# Shaping a minibinder for a DUF2118 protein

A tyrosine in a loop near the N terminus marks this site on a DUF2118 domain-containing protein, alongside strands bearing aliphatic and charged side chains.

Target: MVEPRDRRNPYLIPRLYIEGIKGDEYLVESGEGVYKRSKSCPSGSRCYGKAIYGVELDSILDLLEKKVKRSFIVEPGDKPGEGILVESGVHAEPIPVSGKRAVIEVLEGDEVKEGDVLGLIVTGKYELRKVRSHVDGIVVYIYSSPMGPPDENIVFIVPRDQVKRIKIEE

Starting binder: MSEAAAKAIFLRQIAIYARKHGKSSEQIIFLLDRIEKEEALSKYVAEFGKRYEKIEDDADATKKLMEEFFSIPEVKEAYDNN

Computed backbone of the complex, before any changes:
């Protein structure tokens, strides 16, 4: 039974919106730091099209350069109406949380410090090992391969001052 | 999305539910391993994963679906005995 004191519903799937893609839903800036949901992208507007969360990777993130390829917004499942915007060119540190089995211990929007636990993995030697962040920042995206096990996840952390917290209105 | 992607997303939500209700990550790993091992549990996860995908934007429905899943006797037994 879910605890009555849990005021947020963490069971919503996070939503991903990518600048410049077509979708059946968009986020469109309506004021400084304020975005509205829309079924269409008005001509001349900067729009973020809805994409499938968690499996998108190469279209938004460059693992070699450790950079955001296209601006995107993530709306965490436990904080509907609150978005995290990351611009193209921003540094995004990829931290693998991968093993024979893996469990992620952070959520999108969480601030982490160096040494904080991101998850727990089962190694090839069947040992439990904590995976910790080697950087400070905000968890902006969690990639999860649908092909597991073995489980392949990547937690992406962006410096706090490069993350824009936005409001999403109906 | 594919059946595999929908199942993966639902397994993540199972882990989130378990953690919110006091399970350690080690206990969650054991639960997930048991789900894959036991045919009845695997079938419930697949069924609920498909339902979950269709209602992902409805906060009340997602909460009710998770509560329904964890009320299934076989699921509850697996959950309580980790």
């Amino acid at each position: 039974m879910v605890e009555p004191r849990d005021r947020r519903n963490p069971y919503l799937i996070p939503r991903l919106y990518i600048e410049g893609i077509k979708g059946d839903e968009y986020l469109v800036e309506s004021g400084e730091g304020v975005y509205k949901r829309s079924k269409s992208c008005p001509s001349g507007s900067r729009c973020y099209g809805k994409a499938i969360y968690g499996v998108e990777l190469d279209s938004i993130l460059d693992l070699l350069e450790k950079k955001v390829k296209r601006s995107f917004i993530v709306e965490p499942g436990d904080k509907p109406g609150e978005g995290i915007l990351v611009e193209s060119g921003v540094h995004a540190e990829p931290i693998p949380v991968s093993g024979k089995r893996a469990v992620i211990e952070v959520l999108e929007g969480d601030e982490v410090k160096e040494g904080d636990v991101l998850g727990l993995i089962v190694t090839g030697k069947y040992e439990l090992r904590k995976v910790r962040s080697h950087v400070d920042g905000i968890v902006v995206y969690i990639y999860s391969s649908p092909m597991g096990p073995p489980d392949e996840n990547i937690v992406f952390i962006v410096p706090r001052d490069q993350v824009k917290r936005i409001k999403i209105e109906e | 999305m594919s059946e595999a992607a929908a199942k993966a997303i639902f397994l993540r939500q199972i882990a989130i539910y378990a953690r919110k209700h006091g399970k350690s990550s080690e206990q969650i790993i054991f639960l997930l391993d048991r789900i894959e091992k036991e045919e009845a549990l695997s079938k419930y996860v697949a069924e609920f994963g498909k339902r979950y995908e269709k209602i992902e934007d409805d906060a009340d429905a997602t909460k009710k679906l998770m509560e329904e899943f964890f009320s299934i006797p076989e699921v509850k037994e697996a959950y309580d005995n980790n």

All structures and outcomes come from computer prediction, and none has been checked by experiment. Substitutions are made in the parent sequence, the best binder so far, and the residues they contact belong to the target.

## Variant 1

Problem: Ile16 packs against target Tyr11 and Leu107, His21 grazes Tyr11, and Leu32 grazes Arg101 and Val103. Is p.Ile16Leu, p.His21Met, p.Leu32Met predicted to outperform the parent sequence?

Solution: No, it underperforms badly. Met32 gains a backbone hydrogen bond to target Arg101, but Leu16 and Met21 both leave Tyr11, which may cost more.

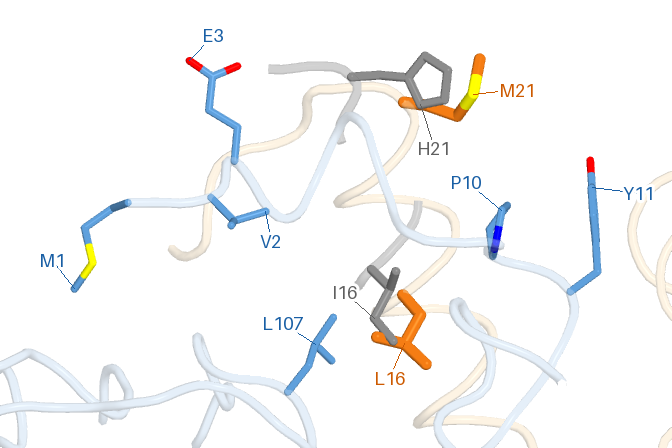
Binder p.Ile16Leu and p.His21Met near target Pro10, Tyr11 and Leu107, with old side chains gray, new ones orange and target residues blue. Only one of the repeated predictions is pictured each time, with dashes for its possible hydrogen bonds; a bond that most other predictions lack is treated as absent in the text.

## Variant 2

Problem: Ser25 hydrogen-bonds to target Glu105, Glu36 forms a salt bridge with Arg101, and Glu56 touches Ile13. Predict the consequence of p.Ser25Ala, p.Glu36Ala, p.Glu56Arg.

Solution: Probably weaker engagement. The alanines cannot keep the hydrogen bond or salt bridge, and Arg56 only brushes the target. Lost polar pairing is a plausible cause.

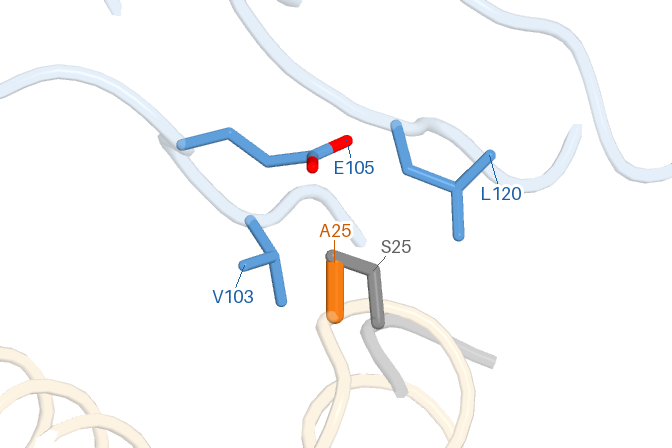
p.Ser25Ala beside target Val103, Glu105 and Leu120.

## Variant 3

Problem: Ile28 rests on target Val103, Glu36 pairs with Arg101, and Met66 lies against Tyr11. Label p.Ile28Met, p.Glu36Tyr, p.Met66Asp as a predicted gain, loss or neutral change.

Solution: A large loss, with no reliable binding arrangement to inspect. Removing a salt bridge while placing a charge beside an aromatic ring could be responsible.

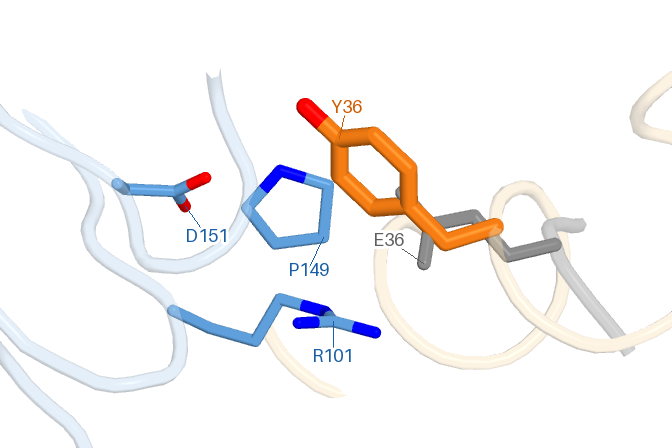
p.Glu36Tyr with target Arg101, Pro149 and Asp151.

## Variant 4

Problem: Lys20 touches target Pro10, His21 grazes Tyr11, and Thr62 hydrogen-bonds to Asn9. Before ordering p.Lys20Val, p.His21Asn, p.Thr62Leu, should you expect better or worse binding?

Solution: Worse; predicted binding drops. Leu62 packs against target Tyr11 and Leu12 but loses the hydrogen bond, while Val20 and Asn21 make no lasting contact. The hold on this loop probably loosens.

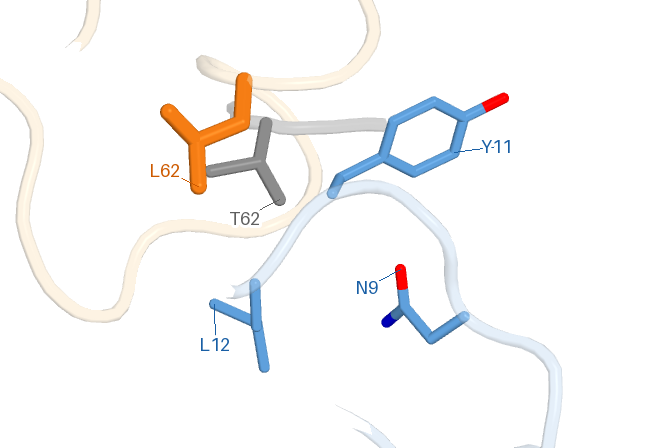
p.Thr62Leu beside target Asn9, Tyr11 and Leu12.

## Variant 5

Problem: Met1, Glu56 and Lys63 touch target Ile52, Ile13 and Tyr11, respectively. After p.Met1Pro, p.Glu56Leu, p.Lys63Asn, does predicted binding go down?

Solution: No, it stays about level, and the parent sequence is retained. Each replacement keeps its partner, suggesting that these contacts tolerate varied chemistry.

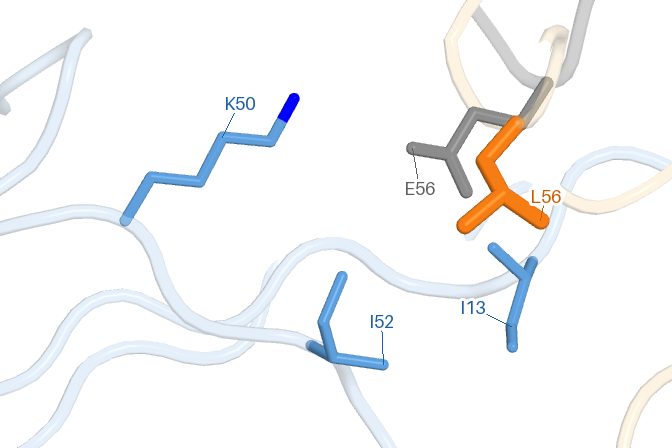
p.Glu56Leu near target Ile13, Lys50 and Ile52.

## Variant 6

Problem: Gln13 hydrogen-bonds to the backbone of target Pro10, Ile16 packs against Tyr11 and Leu107, and Ile29 covers Arg101, Val103, Leu120 and Val122. Is p.Gln13Leu, p.Ile16Thr, p.Ile29Leu predicted to outperform the parent sequence?

Solution: Yes, and all three substitutions carry forward. Leu13 trades its hydrogen bond for packing against target Tyr11 and Ile13, Thr16 hydrogen-bonds to Tyr11's backbone, and Leu29 also reaches Ala102. Threonine seems to suit a loop offering both a ring and exposed backbone, though no substitution can be credited alone.

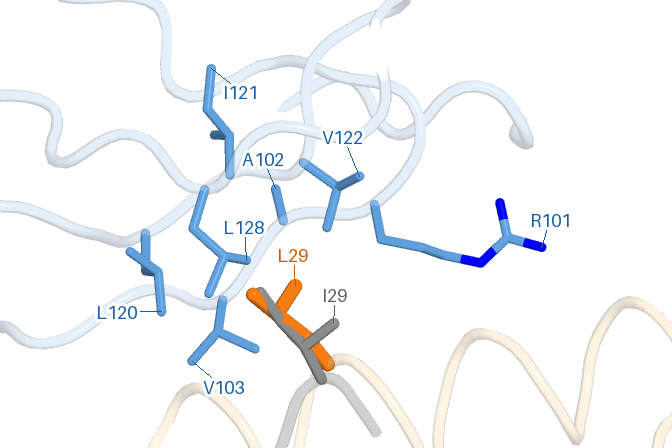
p.Ile29Leu among target Arg101, Ala102, Val103, Leu120 and Val122.

## Variant 7

Problem: Ala4 and Ala8 both rest on target Pro146. Predict the consequence of p.Ala4Gly, p.Ala8Val.

Solution: Probably stronger engagement, so both join the parent sequence. Gly4 now only skims target Pro146, while Val8 packs against Ser144. Trimming one side chain and enlarging the other may seat the first helix better.

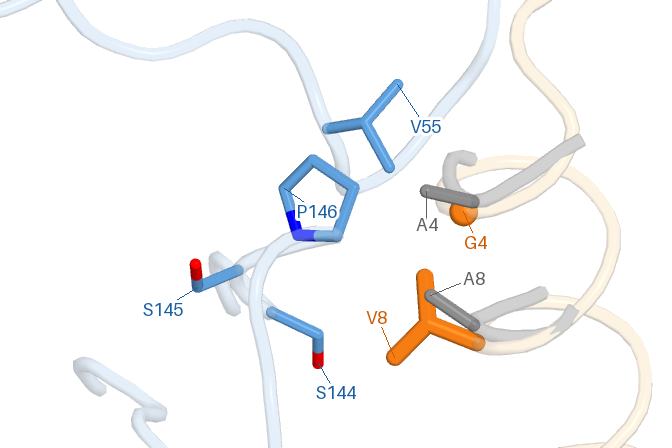
p.Ala4Gly and p.Ala8Val near target Val55, Ser144 and Pro146.

## Variant 8

Problem: Gly4 skims target Pro146, and Asp57 forms salt bridges with Arg15 and Lys50. Label p.Gly4Phe, p.Asp57Trp as a predicted gain, loss or neutral change.

Solution: A loss. Phe4 packs against target Pro146, and Trp57 spreads over Pro14, Arg15 and nearby residues while hydrogen-bonding to Ile13's backbone. The added surface apparently cannot replace the salt bridges.

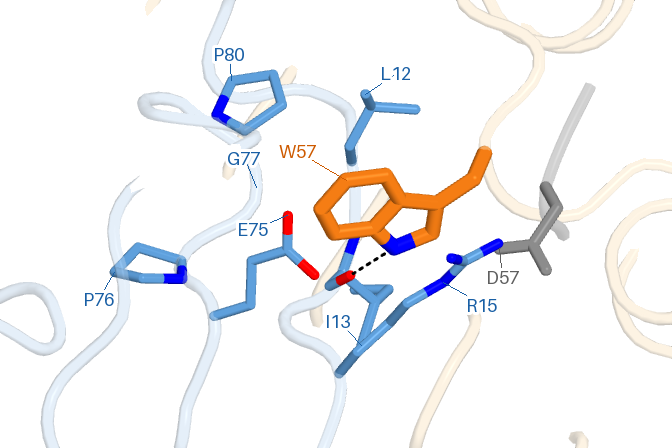
p.Asp57Trp near target Ile13, Arg15, Glu75 and Pro80.

## Variant 9

Problem: Binder Leu11 and Ala40 make no persistent target contact. Should you expect p.Leu11Phe, p.Ala40Asn to bind better or worse?

Solution: Neither; the prediction is about the same, and the parent sequence stays. Phe11 merely brushes target Arg101 and Asn40 remains clear, so both seem peripheral.

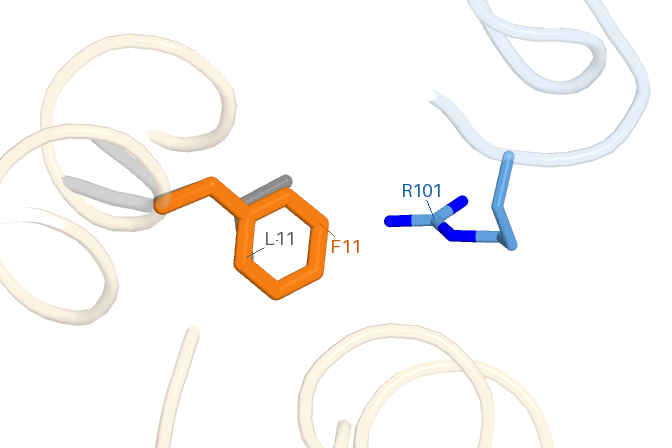
p.Leu11Phe near target Arg101.

## Variant 10

Problem: Thr62 now packs against target Pro10 and Tyr11, while Glu68 has no regular partner. Does p.Thr62Ile, p.Glu68Asp lower predicted binding?

Solution: No, it holds roughly level, and neither is adopted. Ile62 keeps both contacts and Asp68 makes none. With no hydrogen bond to the target in this parent sequence, the threonine's hydroxyl appears dispensable.

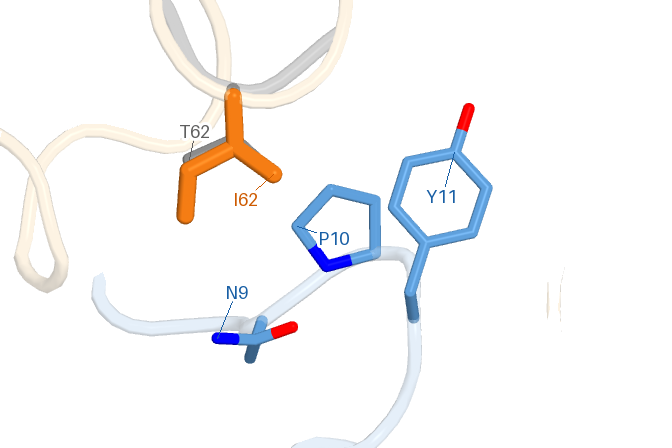
p.Thr62Ile beside target Asn9, Pro10 and Tyr11.

## Variant 11

Problem: Leu29 covers the patch around target Val103, Asp33 pairs with Arg101, and Lys63 touches Pro10. Is p.Leu29Met, p.Asp33Tyr, p.Lys63Leu predicted to outperform the parent sequence?

Solution: No, it underperforms. Met29 adds target Ile121 and Leu63 shifts to Tyr11, which binder Met66 leaves. Tyr33 still touches Arg101 but lacks the charge for a salt bridge, a likely cost.

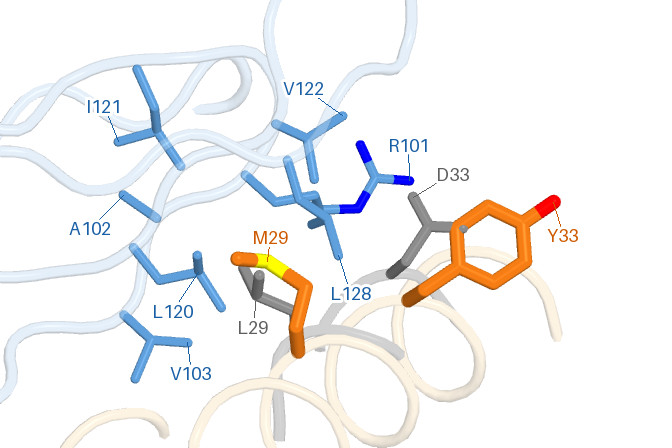
p.Leu29Met and p.Asp33Tyr near target Arg101, Val103 and Ile121.

## Variant 12

Problem: Val8 packs against target Ser144, and Glu36 against Arg101 and Pro149. Predict the consequence of p.Val8Glu, p.Glu36Asp.

Solution: Probably weaker engagement. Those contacts persist, and Asp36 even adds a salt bridge to target Arg101, so contacts alone leave the drop unexplained. Shielding Glu8's charge from water may be costly.

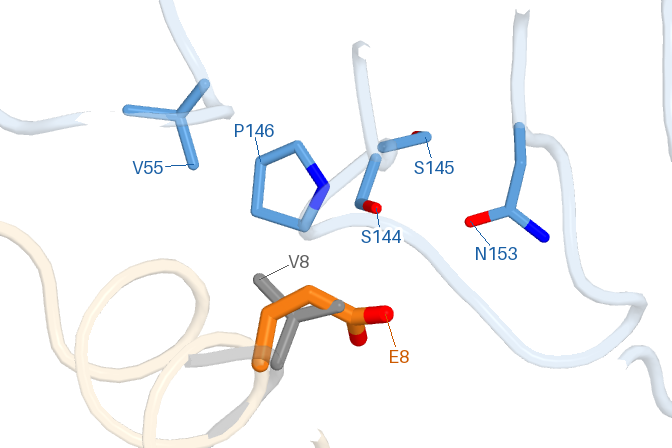
p.Val8Glu near target Val55, Ser144 and Pro146.

## Variant 13

Problem: Gly4 skims target Pro146, and Leu29 covers the Val103 patch. Arg12 pairs with target Glu108, hydrogen-bonds to Leu12's backbone and packs against Ile13 and Pro14. Label p.Gly4Gln, p.Arg12Gly, p.Leu29Ile as a predicted gain, loss or neutral change.

Solution: A large loss. Gln4 packs against target Pro146 and Ile29 gives up Ala102, while Gly12 loses all the arginine's contacts. That is the likeliest cause, and glycine may also destabilize the helix.

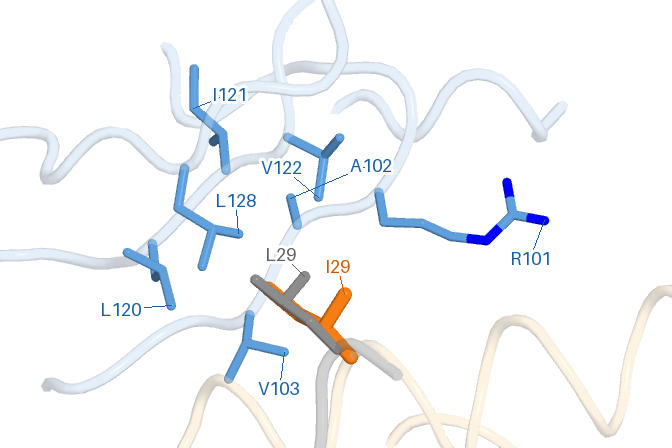
p.Leu29Ile among target Arg101, Ala102, Val103 and Leu120.

## Variant 14

Problem: Arg12 links target Glu108 to the Tyr11 loop, and Asp57 pairs with Arg15 and Lys50. Should you expect p.Arg12Lys, p.Asp57Glu to bind better or worse?

Solution: Worse; predicted binding falls although both charges are conserved. Glu57 keeps both salt bridges, but Lys12 only hydrogen-bonds to target Ser144. Arginine's broad guanidinium group probably spans partners that lysine's single amine cannot.

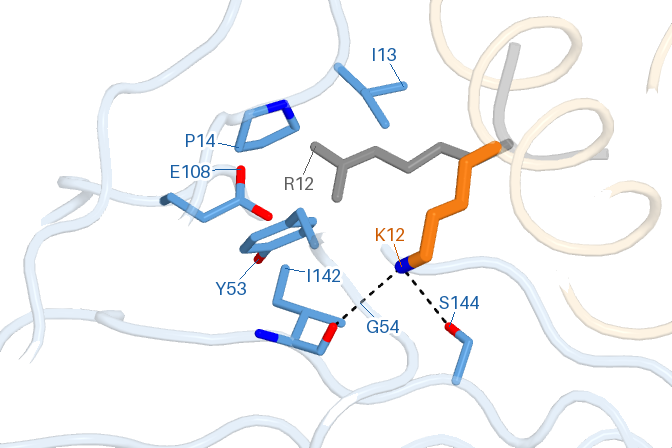
p.Arg12Lys near target Ile13, Pro14, Glu108 and Ser144.

## Variant 15

Problem: Arg12 and Asp33 pair with target Glu108 and Arg101, respectively, while Glu56 now has no stable contact. After p.Arg12Phe, p.Asp33Glu, p.Glu56Ser, does predicted binding go down?

Solution: Yes, sharply, and no trustworthy complex emerges. Phenylalanine cannot reproduce arginine's polar bonds, making it the main suspect, though it is not tested alone.

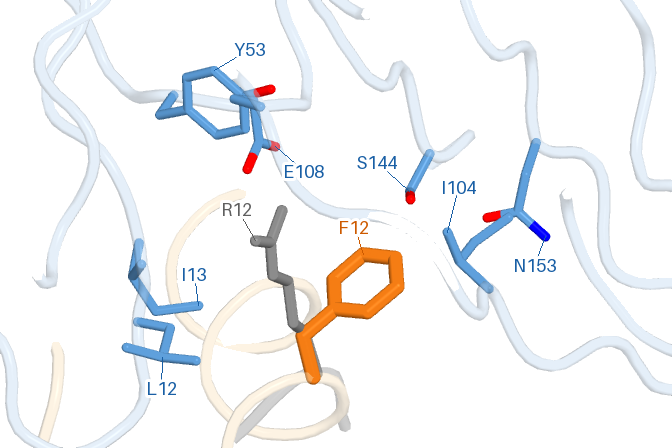
p.Arg12Phe, overlaid on the parent sequence's pose, near target Leu12, Ile13 and Glu108.

## What the predictions favor

The best design is variant 7, which carries p.Ala4Gly, p.Ala8Val, p.Gln13Leu, p.Ile16Thr and p.Ile29Leu. It has a confidently modelled interface and is predicted to bind far better than the starting binder.

Final binder: MSEGAAKVIFLRLIATYARKHGKSSEQILFLLDRIEKEEALSKYVAEFGKRYEKIEDDADATKKLMEEFFSIPEVKEAYDNN

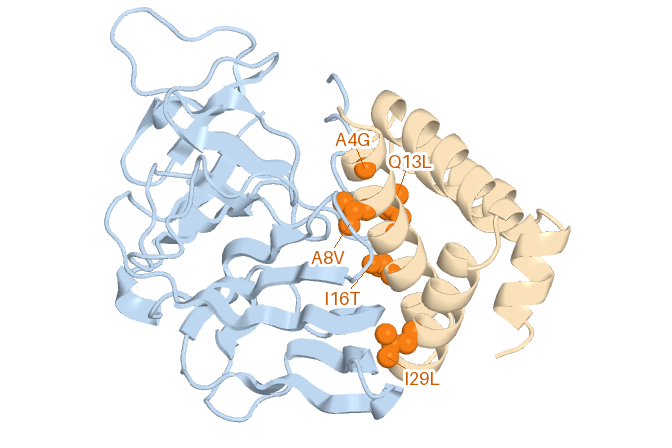
The final complex, with the target pale blue, the binder pale orange and changed side chains as orange spheres.

Because substitutions come in groups, individual preferences remain inferences. The predictions favor surrounding target Tyr11 with binder Leu13, Tyr17 and Met66, while Thr16 bonds to its backbone. Binder position 29 suits leucine against the hydrophobic target Val103, Leu120 and Val122, and small, uncharged Gly4 and Val8 suit the stretch from target Ser144 to Pro146.

Around this packing, they favor binder Arg12 facing target Glu108, Ser25 bonding to Glu105, Asp33 facing Arg101, and Asp57 facing Arg15 and Lys50. Binder positions 1, 11, 40, 56, 62, 63 and 68 tolerate at least some change. Avoid replacing Arg12, even with lysine, trading salt bridges for aromatic bulk, or placing acids at binder positions 8 and 66.